Fitting a minibinder to an AbiEi antitoxin domain protein

The surface covered by our binder was a patch of strands and loops with a helix at one edge. It offered leucine, isoleucine, valine and methionine side chains, interspersed with polar and charged ones. It belonged to our target, an AbiEi antitoxin C-terminal domain-containing protein from Tessaracoccus.

Target sequence: MAYATAAYGDRVPVLAGLGAARHWHAIPRAIGVTVIAVPEQHRPVSLATGGRIVFTCRESDALDALPVAAALGTMGVTRIEQTLIDLVLRPDLGGMPSEARAAAIALEPRVDPERLARLVAQLPKASAVRVRNWVAGREAQDG

We began with a 65-residue minibinder that laid its second and third helices across this patch.

Starting binder: MEREIRELERLLEAVREDPSEIFRVAAAIVISLKTDPKLSKDDKKPLISIARSFLKALEEAKREQ

Predicted structure:
């Protein structure tokens, strides 16, 4: 029943969206935004070094995420499949939609098709169709 | 809050020279906590929590290697 991601639990920050895309090296250079999923609403915060943190209010157990370390309760990062889904469905999260699209393209060949299908099946119908259509469009281009 | 920031500095030094995005973000947060007078107390609380979580995860991940 419990998987490592489920045992990771609620209330930890999860690197998501463009932040997870950077973690997975889908964006080859530093970008001016990091997206972090937390269980509370927070306004974006500008950093002294430049750039900003953008928060998305999501429960960590609602995201398919890996723990960064084996110890429970530290932090997570969304798996590649979840990161792709988030970039396709919310390309404006973090305010860099062109980077989100490019990152999704870079991640798509790296997904596990069975895991992606399971995650997509859990989405609302409209969202599932959007992700499936996006993936189908990528595969047609690759031929 | 000064005590919490000093602890973050110790964690940052303990992890040092990590090429990960997680490290880059944690380091940027610590710098902002130390240097940006515009951050409110409400801004600082989640930043401290996030930086601690990130740095502790990196520290633990290094031990597992």

Every structure here was computed, and every gain or loss in binding was a prediction, with nothing measured at the bench. Each design made one or more replacements in the binder, starting from the best design so far, and was compared with it.

The first design made the replacement S32->F in helix 2, and predicted affinity fell sharply. The serine had rested against target L47 and hydrogen-bonded to the backbone of target A48. Phenylalanine kept the first contact and reached target V45, but had no hydroxyl for the bond. Despite some new contacts along helix 3, the starting binder stayed in place.

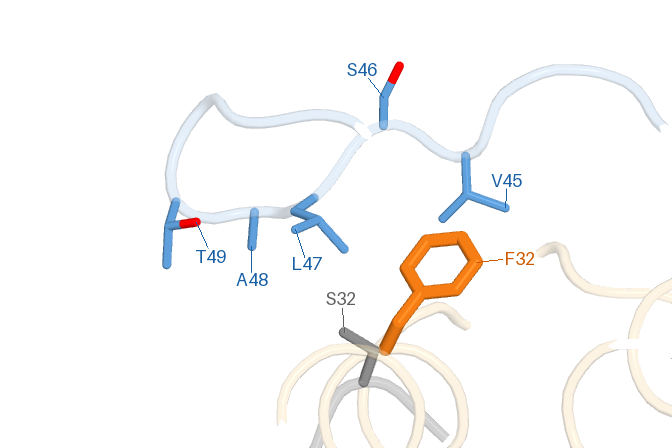
S32->F beside target V45, L47 and A48, with the old side chain in gray, the new one in orange and target residues in blue. In every panel, a dashed line is a polar contact in that particular model; only those that persist from model to model count as bonds in the text.

With S32->W, predicted affinity again fell a long way. Tryptophan lay against target L47, G51 and I53, but the backbone hydrogen bond disappeared. Both aromatic replacements also separated binder I31 from target T49, which suggested that a large ring disturbed the local fit as well as removing a polar anchor.

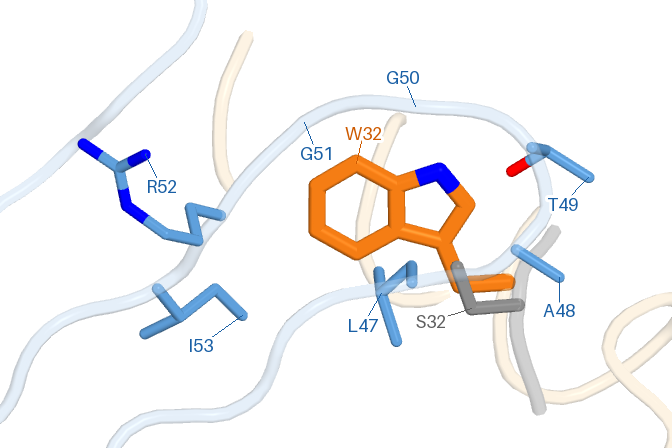
S32->W with target L47, A48, G51 and I53.

Next came F23->G, also in helix 2, and predicted affinity rose. Neither residue made a lasting contact with the target, although binder R24 now met target A30, and binder A28 met target T49. Removing the ring may have let the helix settle differently, an indirect effect at most. This became the best design so far.

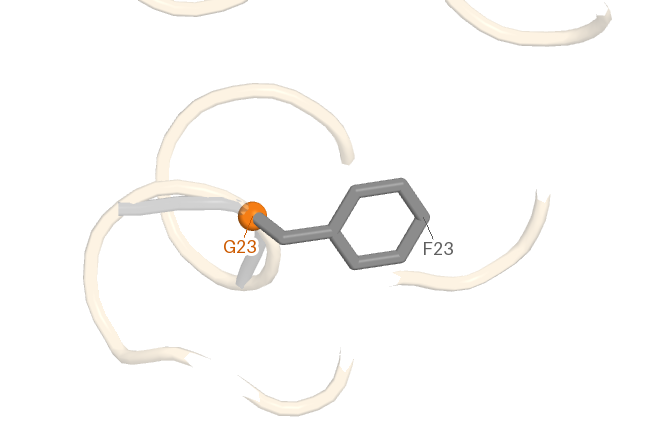
F23->G, with no target residue near enough to be drawn.

The replacement S53->N in helix 3 left predicted affinity about where it was. Asparagine kept the serine's contact with target P13 and also leaned on target T74, while binder E64 slipped off target A69. The exchange brought no evident benefit, and serine stayed.

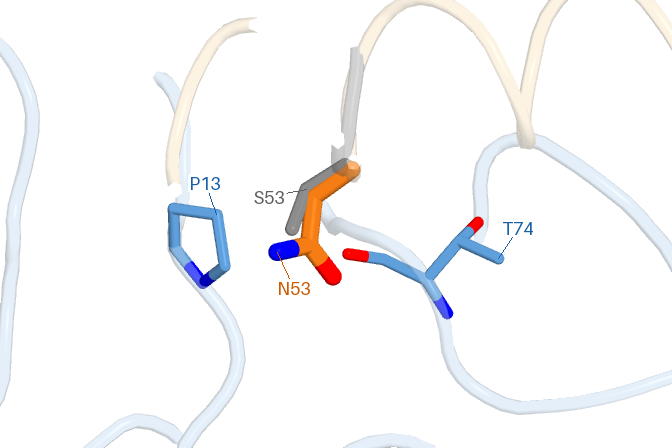
S53->N near target P13 and T74.

A design combining S32->T, K45->R, P46->L and S49->R made predicted affinity rise. Threonine, which has a hydroxyl like serine, preserved the hydrogen bond to target A48. In helix 3, leucine extended the proline's contact with target H42 to target F55, and binder R49 formed a salt bridge with target E40. Binder D43 gained a hydrogen bond to target H42, whereas binder R45 found no regular partner. No single replacement could claim the credit, and all four were carried forward alongside G23.

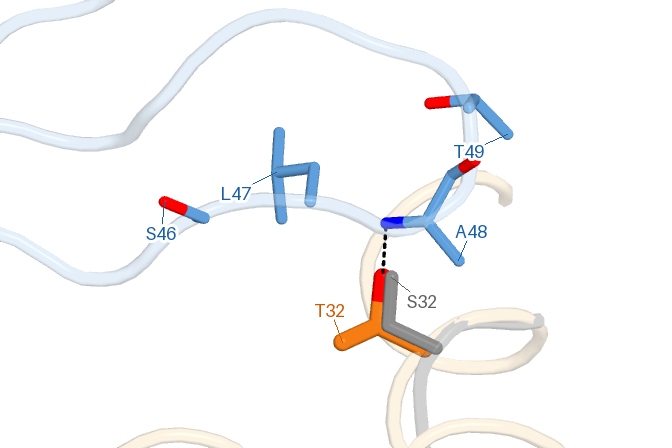
S32->T beside target L47, A48 and T49.

When D42->R, R49->L, F54->H and A57->P entered helix 3 together, predicted affinity fell. Binder R42 took over the salt bridge to target E40. However, binder F54 had nestled against target P13, I36 and M75, and the more polar histidine only grazed target V68 and M75. Proline traded the alanine's contacts with those last two residues for target T74. Poorer hydrophobic packing or a proline-strained helix could have been responsible.

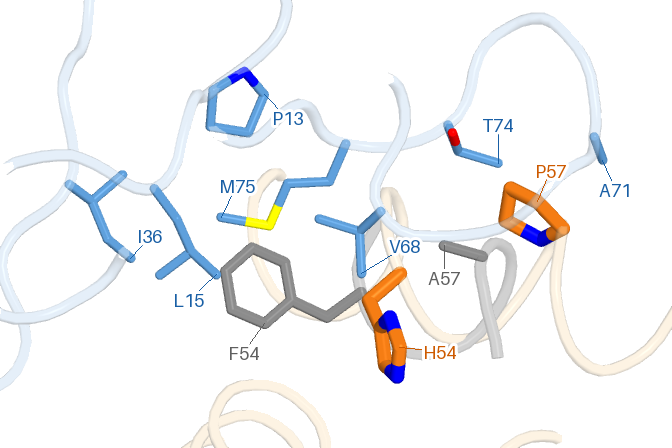
A57->P and F54->H among target P13, I36, V68, T74 and M75.

On its own, D42->E made little difference to predicted affinity. Aspartate had just brushed target H42, and the longer glutamate made fuller contact with it. That extra reach apparently counted for little, and the replacement was not kept.

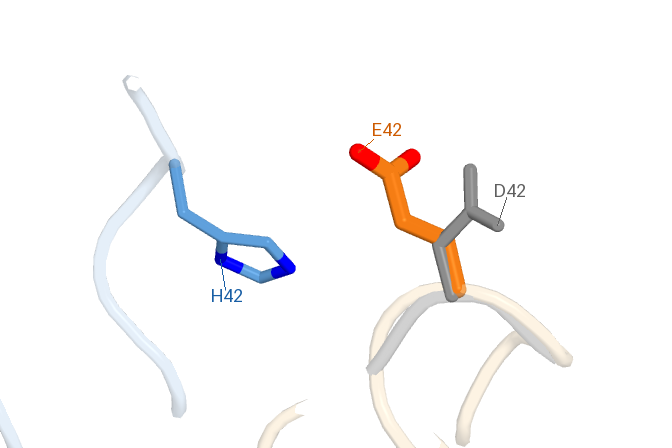
D42->E next to target H42.

Back in helix 2, I22->L caused predicted affinity to fall. Isoleucine had sat against target V68 and M75, while leucine turned to target L15. Other packing loosened too, including binder V25 on target T34 and binder F54 on target P13. The two side chains are equal in size but branch at different carbons, so shape seemed to matter here beyond simple hydrophobicity.

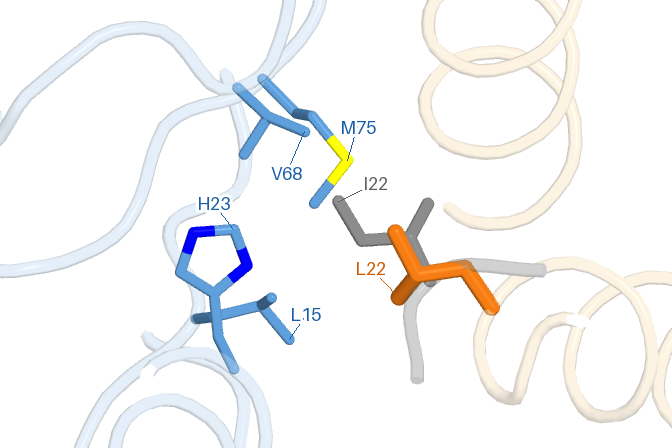
I22->L with target L15, V68 and M75.

The replacement D43->N in helix 3 held predicted affinity roughly level. The neutral amide retained the hydrogen bond to target H42 and gave up the salt bridge to target R43. That charge pair therefore looked dispensable, as salt bridges often are when water competes for them. The best design so far kept its aspartate.

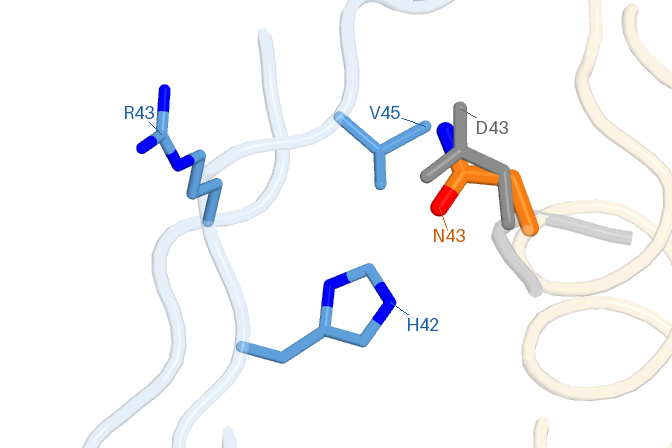
D43->N near target H42, R43 and V45.

Another design brought together E21->D, I22->W, A28->T and D42->N, and predicted affinity fell steeply. Binder D21 still paired with target R22, binder T28 added target L47 to its contacts, and binder N42 remained peripheral. Tryptophan, however, left target V68 and M75 for target L15 and H23. As with leucine there, binder V25 and F54 lost packing. That resemblance made position 22 the leading suspect, though this design did not isolate it.

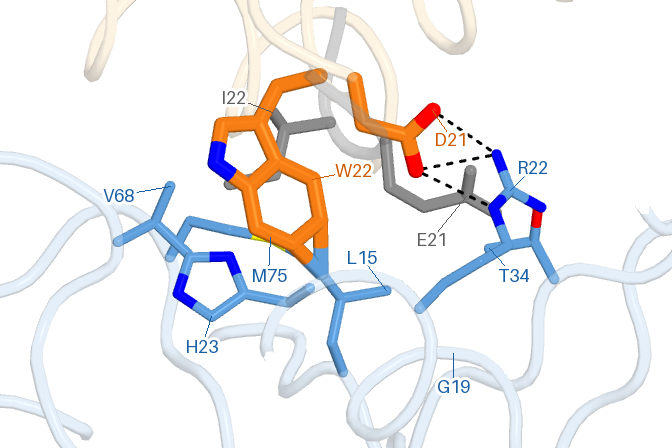
I22->W and E21->D among target L15, R22, H23, V68 and M75.

After L46->F in helix 3, predicted affinity was essentially unchanged. The ring kept the leucine's contacts with target H42 and F55 and spread onto target V38 and E40, but binder I50 lost touch with target I36. Gains and losses may have cancelled, and leucine was retained.

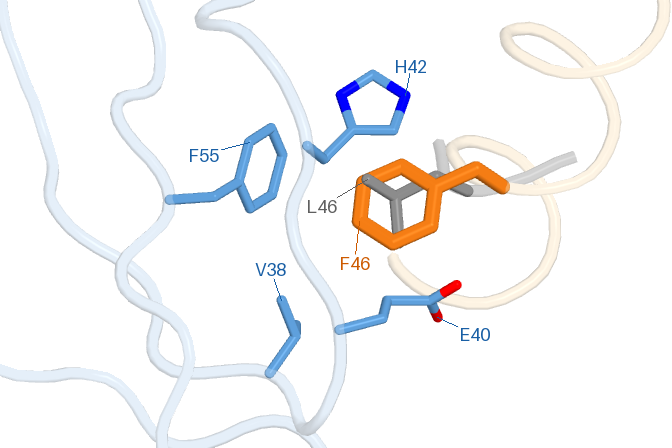
L46->F with target V38, E40, H42 and F55.

One turn along, R49->P scarcely moved predicted affinity. The salt bridge to target E40 vanished, proline made no sustained contact, and binder L47 parted from target V45. This suggested that the bridge was not essential to the earlier four-replacement gain. Proline offered no advantage either, so arginine stayed.

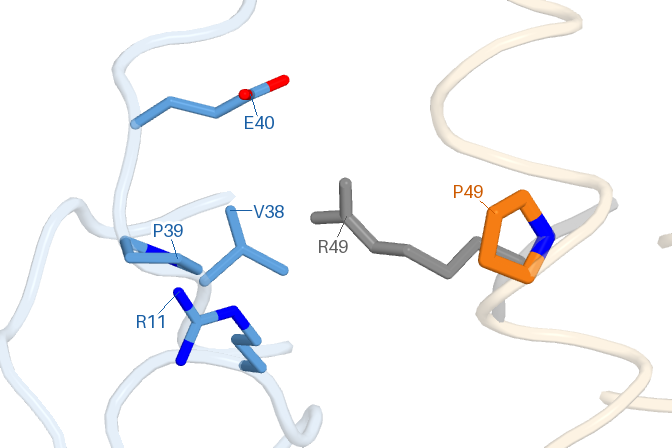
R49->P near target R11, P39 and E40.

With E21->M, D43->N, A57->W and E60->Q, there was a large fall in predicted affinity. Methionine touched target L15, R22 and H23 but could not form the glutamate's salt bridge, and binder Q60 lost the packing on target A71. Binder A57 had fitted against target V68 and M75, whereas tryptophan lay against target H23 and V68, and binder I22 lost its hold on the latter. Crowding by the big ring was a plausible cause, but only D43->N had been tested alone.

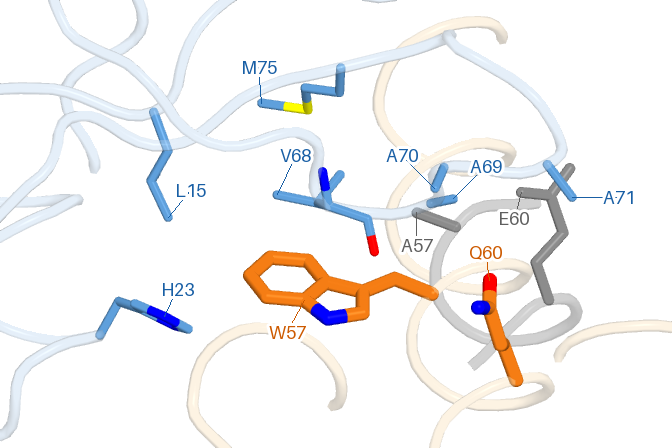
A57->W and E60->Q among target H23, V68, A69, A71 and M75.

The combination of R24->P, I31->V, L39->I and F54->L also saw predicted affinity fall heavily. Binder V31 still met target T49, and the binder's loop residue 39 lost only a glancing contact. Leucine at 54 kept target M75 but no longer reached target P13 or I36, while binder I22 and A57 both came away from that methionine. Proline removed a positive charge near target R22, yet may have distorted helix 2. Either that or the missing ring could have done the damage.

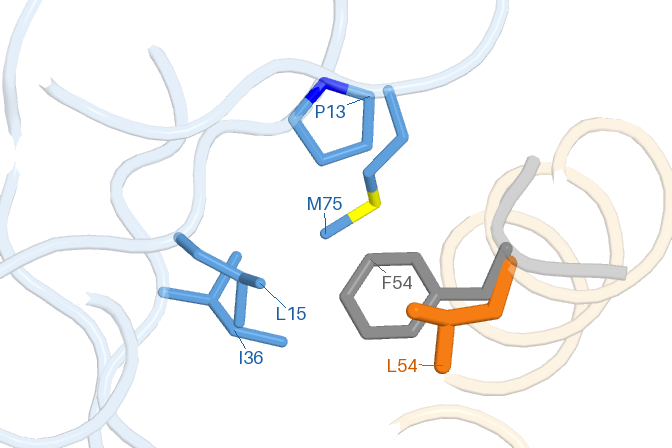
F54->L with target P13, I36 and M75.

A design carrying R49->G, K56->R, E60->A and E64->A, all in helix 3, left predicted affinity much the same. The bridge to target E40 went, as did the glutamates' packing on target A71 and A70, and binder residue 56 still only skimmed target T74. These long, charged side chains appeared to contribute little, and none of the replacements was adopted.

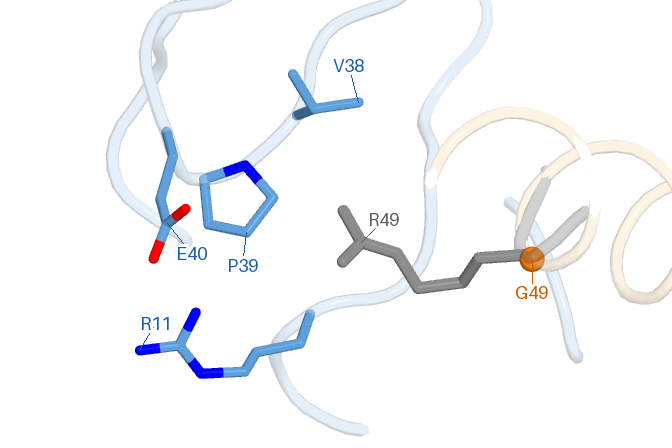
R49->G near target R11, P39 and E40.

With I22->V, F54->Y, E60->N and A61->S, predicted affinity fell markedly. Valine and tyrosine kept their predecessors' partners, and binder S61 settled against target A69. Binder residues 60 and 64 lost their contacts, and binder A57 left target V68. These shifts did not readily explain so large a fall. A smaller side chain at 22 or a hydroxyl in the nonpolar surroundings of 54 may have spoiled the fit.

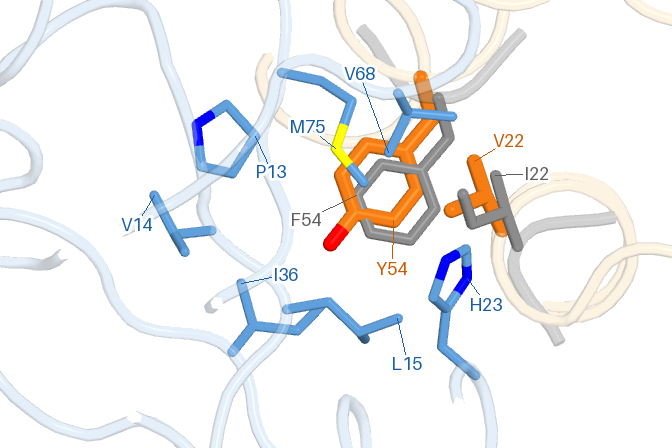
F54->Y and I22->V among target P13, I36, V68 and M75.

The best design overall was therefore the one carrying F23->G, S32->T, K45->R, P46->L and S49->R. Its predicted affinity was far above that of the starting binder, and its interface was modelled with confidence.

Final binder: MEREIRELERLLEAVREDPSEIGRVAAAIVITLKTDPKLSKDDKRLLIRIARSFLKALEEAKREQ

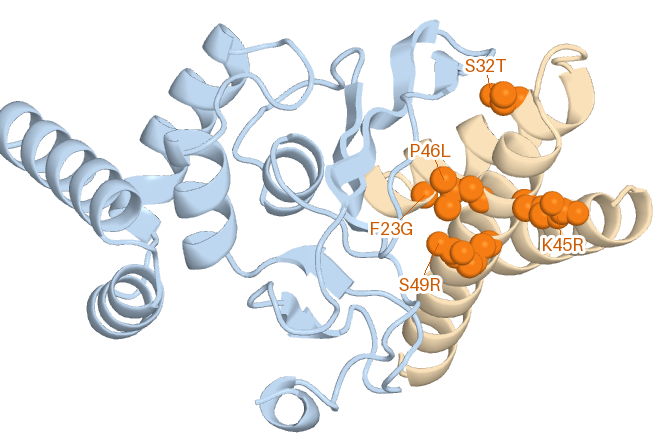
The final complex, with the target in pale blue, the binder in pale orange and side chains that differ from the start as orange spheres.

So what did this target want from a binder? The predictions favored a closely fitted hydrophobic cluster, with binder I22 and a small A57 against target V68 and M75, and binder F54 spanning target P13, I36 and M75. Every design that altered this cluster lost predicted affinity, although only position 22 was tested alone. At binder position 32, they favored a small hydroxyl side chain, serine or threonine, able to bond to the backbone of target A48. Glycine was preferred to phenylalanine at binder position 23, and either leucine or phenylalanine served at 46.

The salt bridges from binder positions 43 and 49 could each be spared, as could the glutamates at 60 and 64. What the predictions argued against in the binder was an aromatic ring at 32, a differently shaped side chain at 22 and, more tentatively, a smaller or more polar residue at 54 or a bulky residue or proline at 57.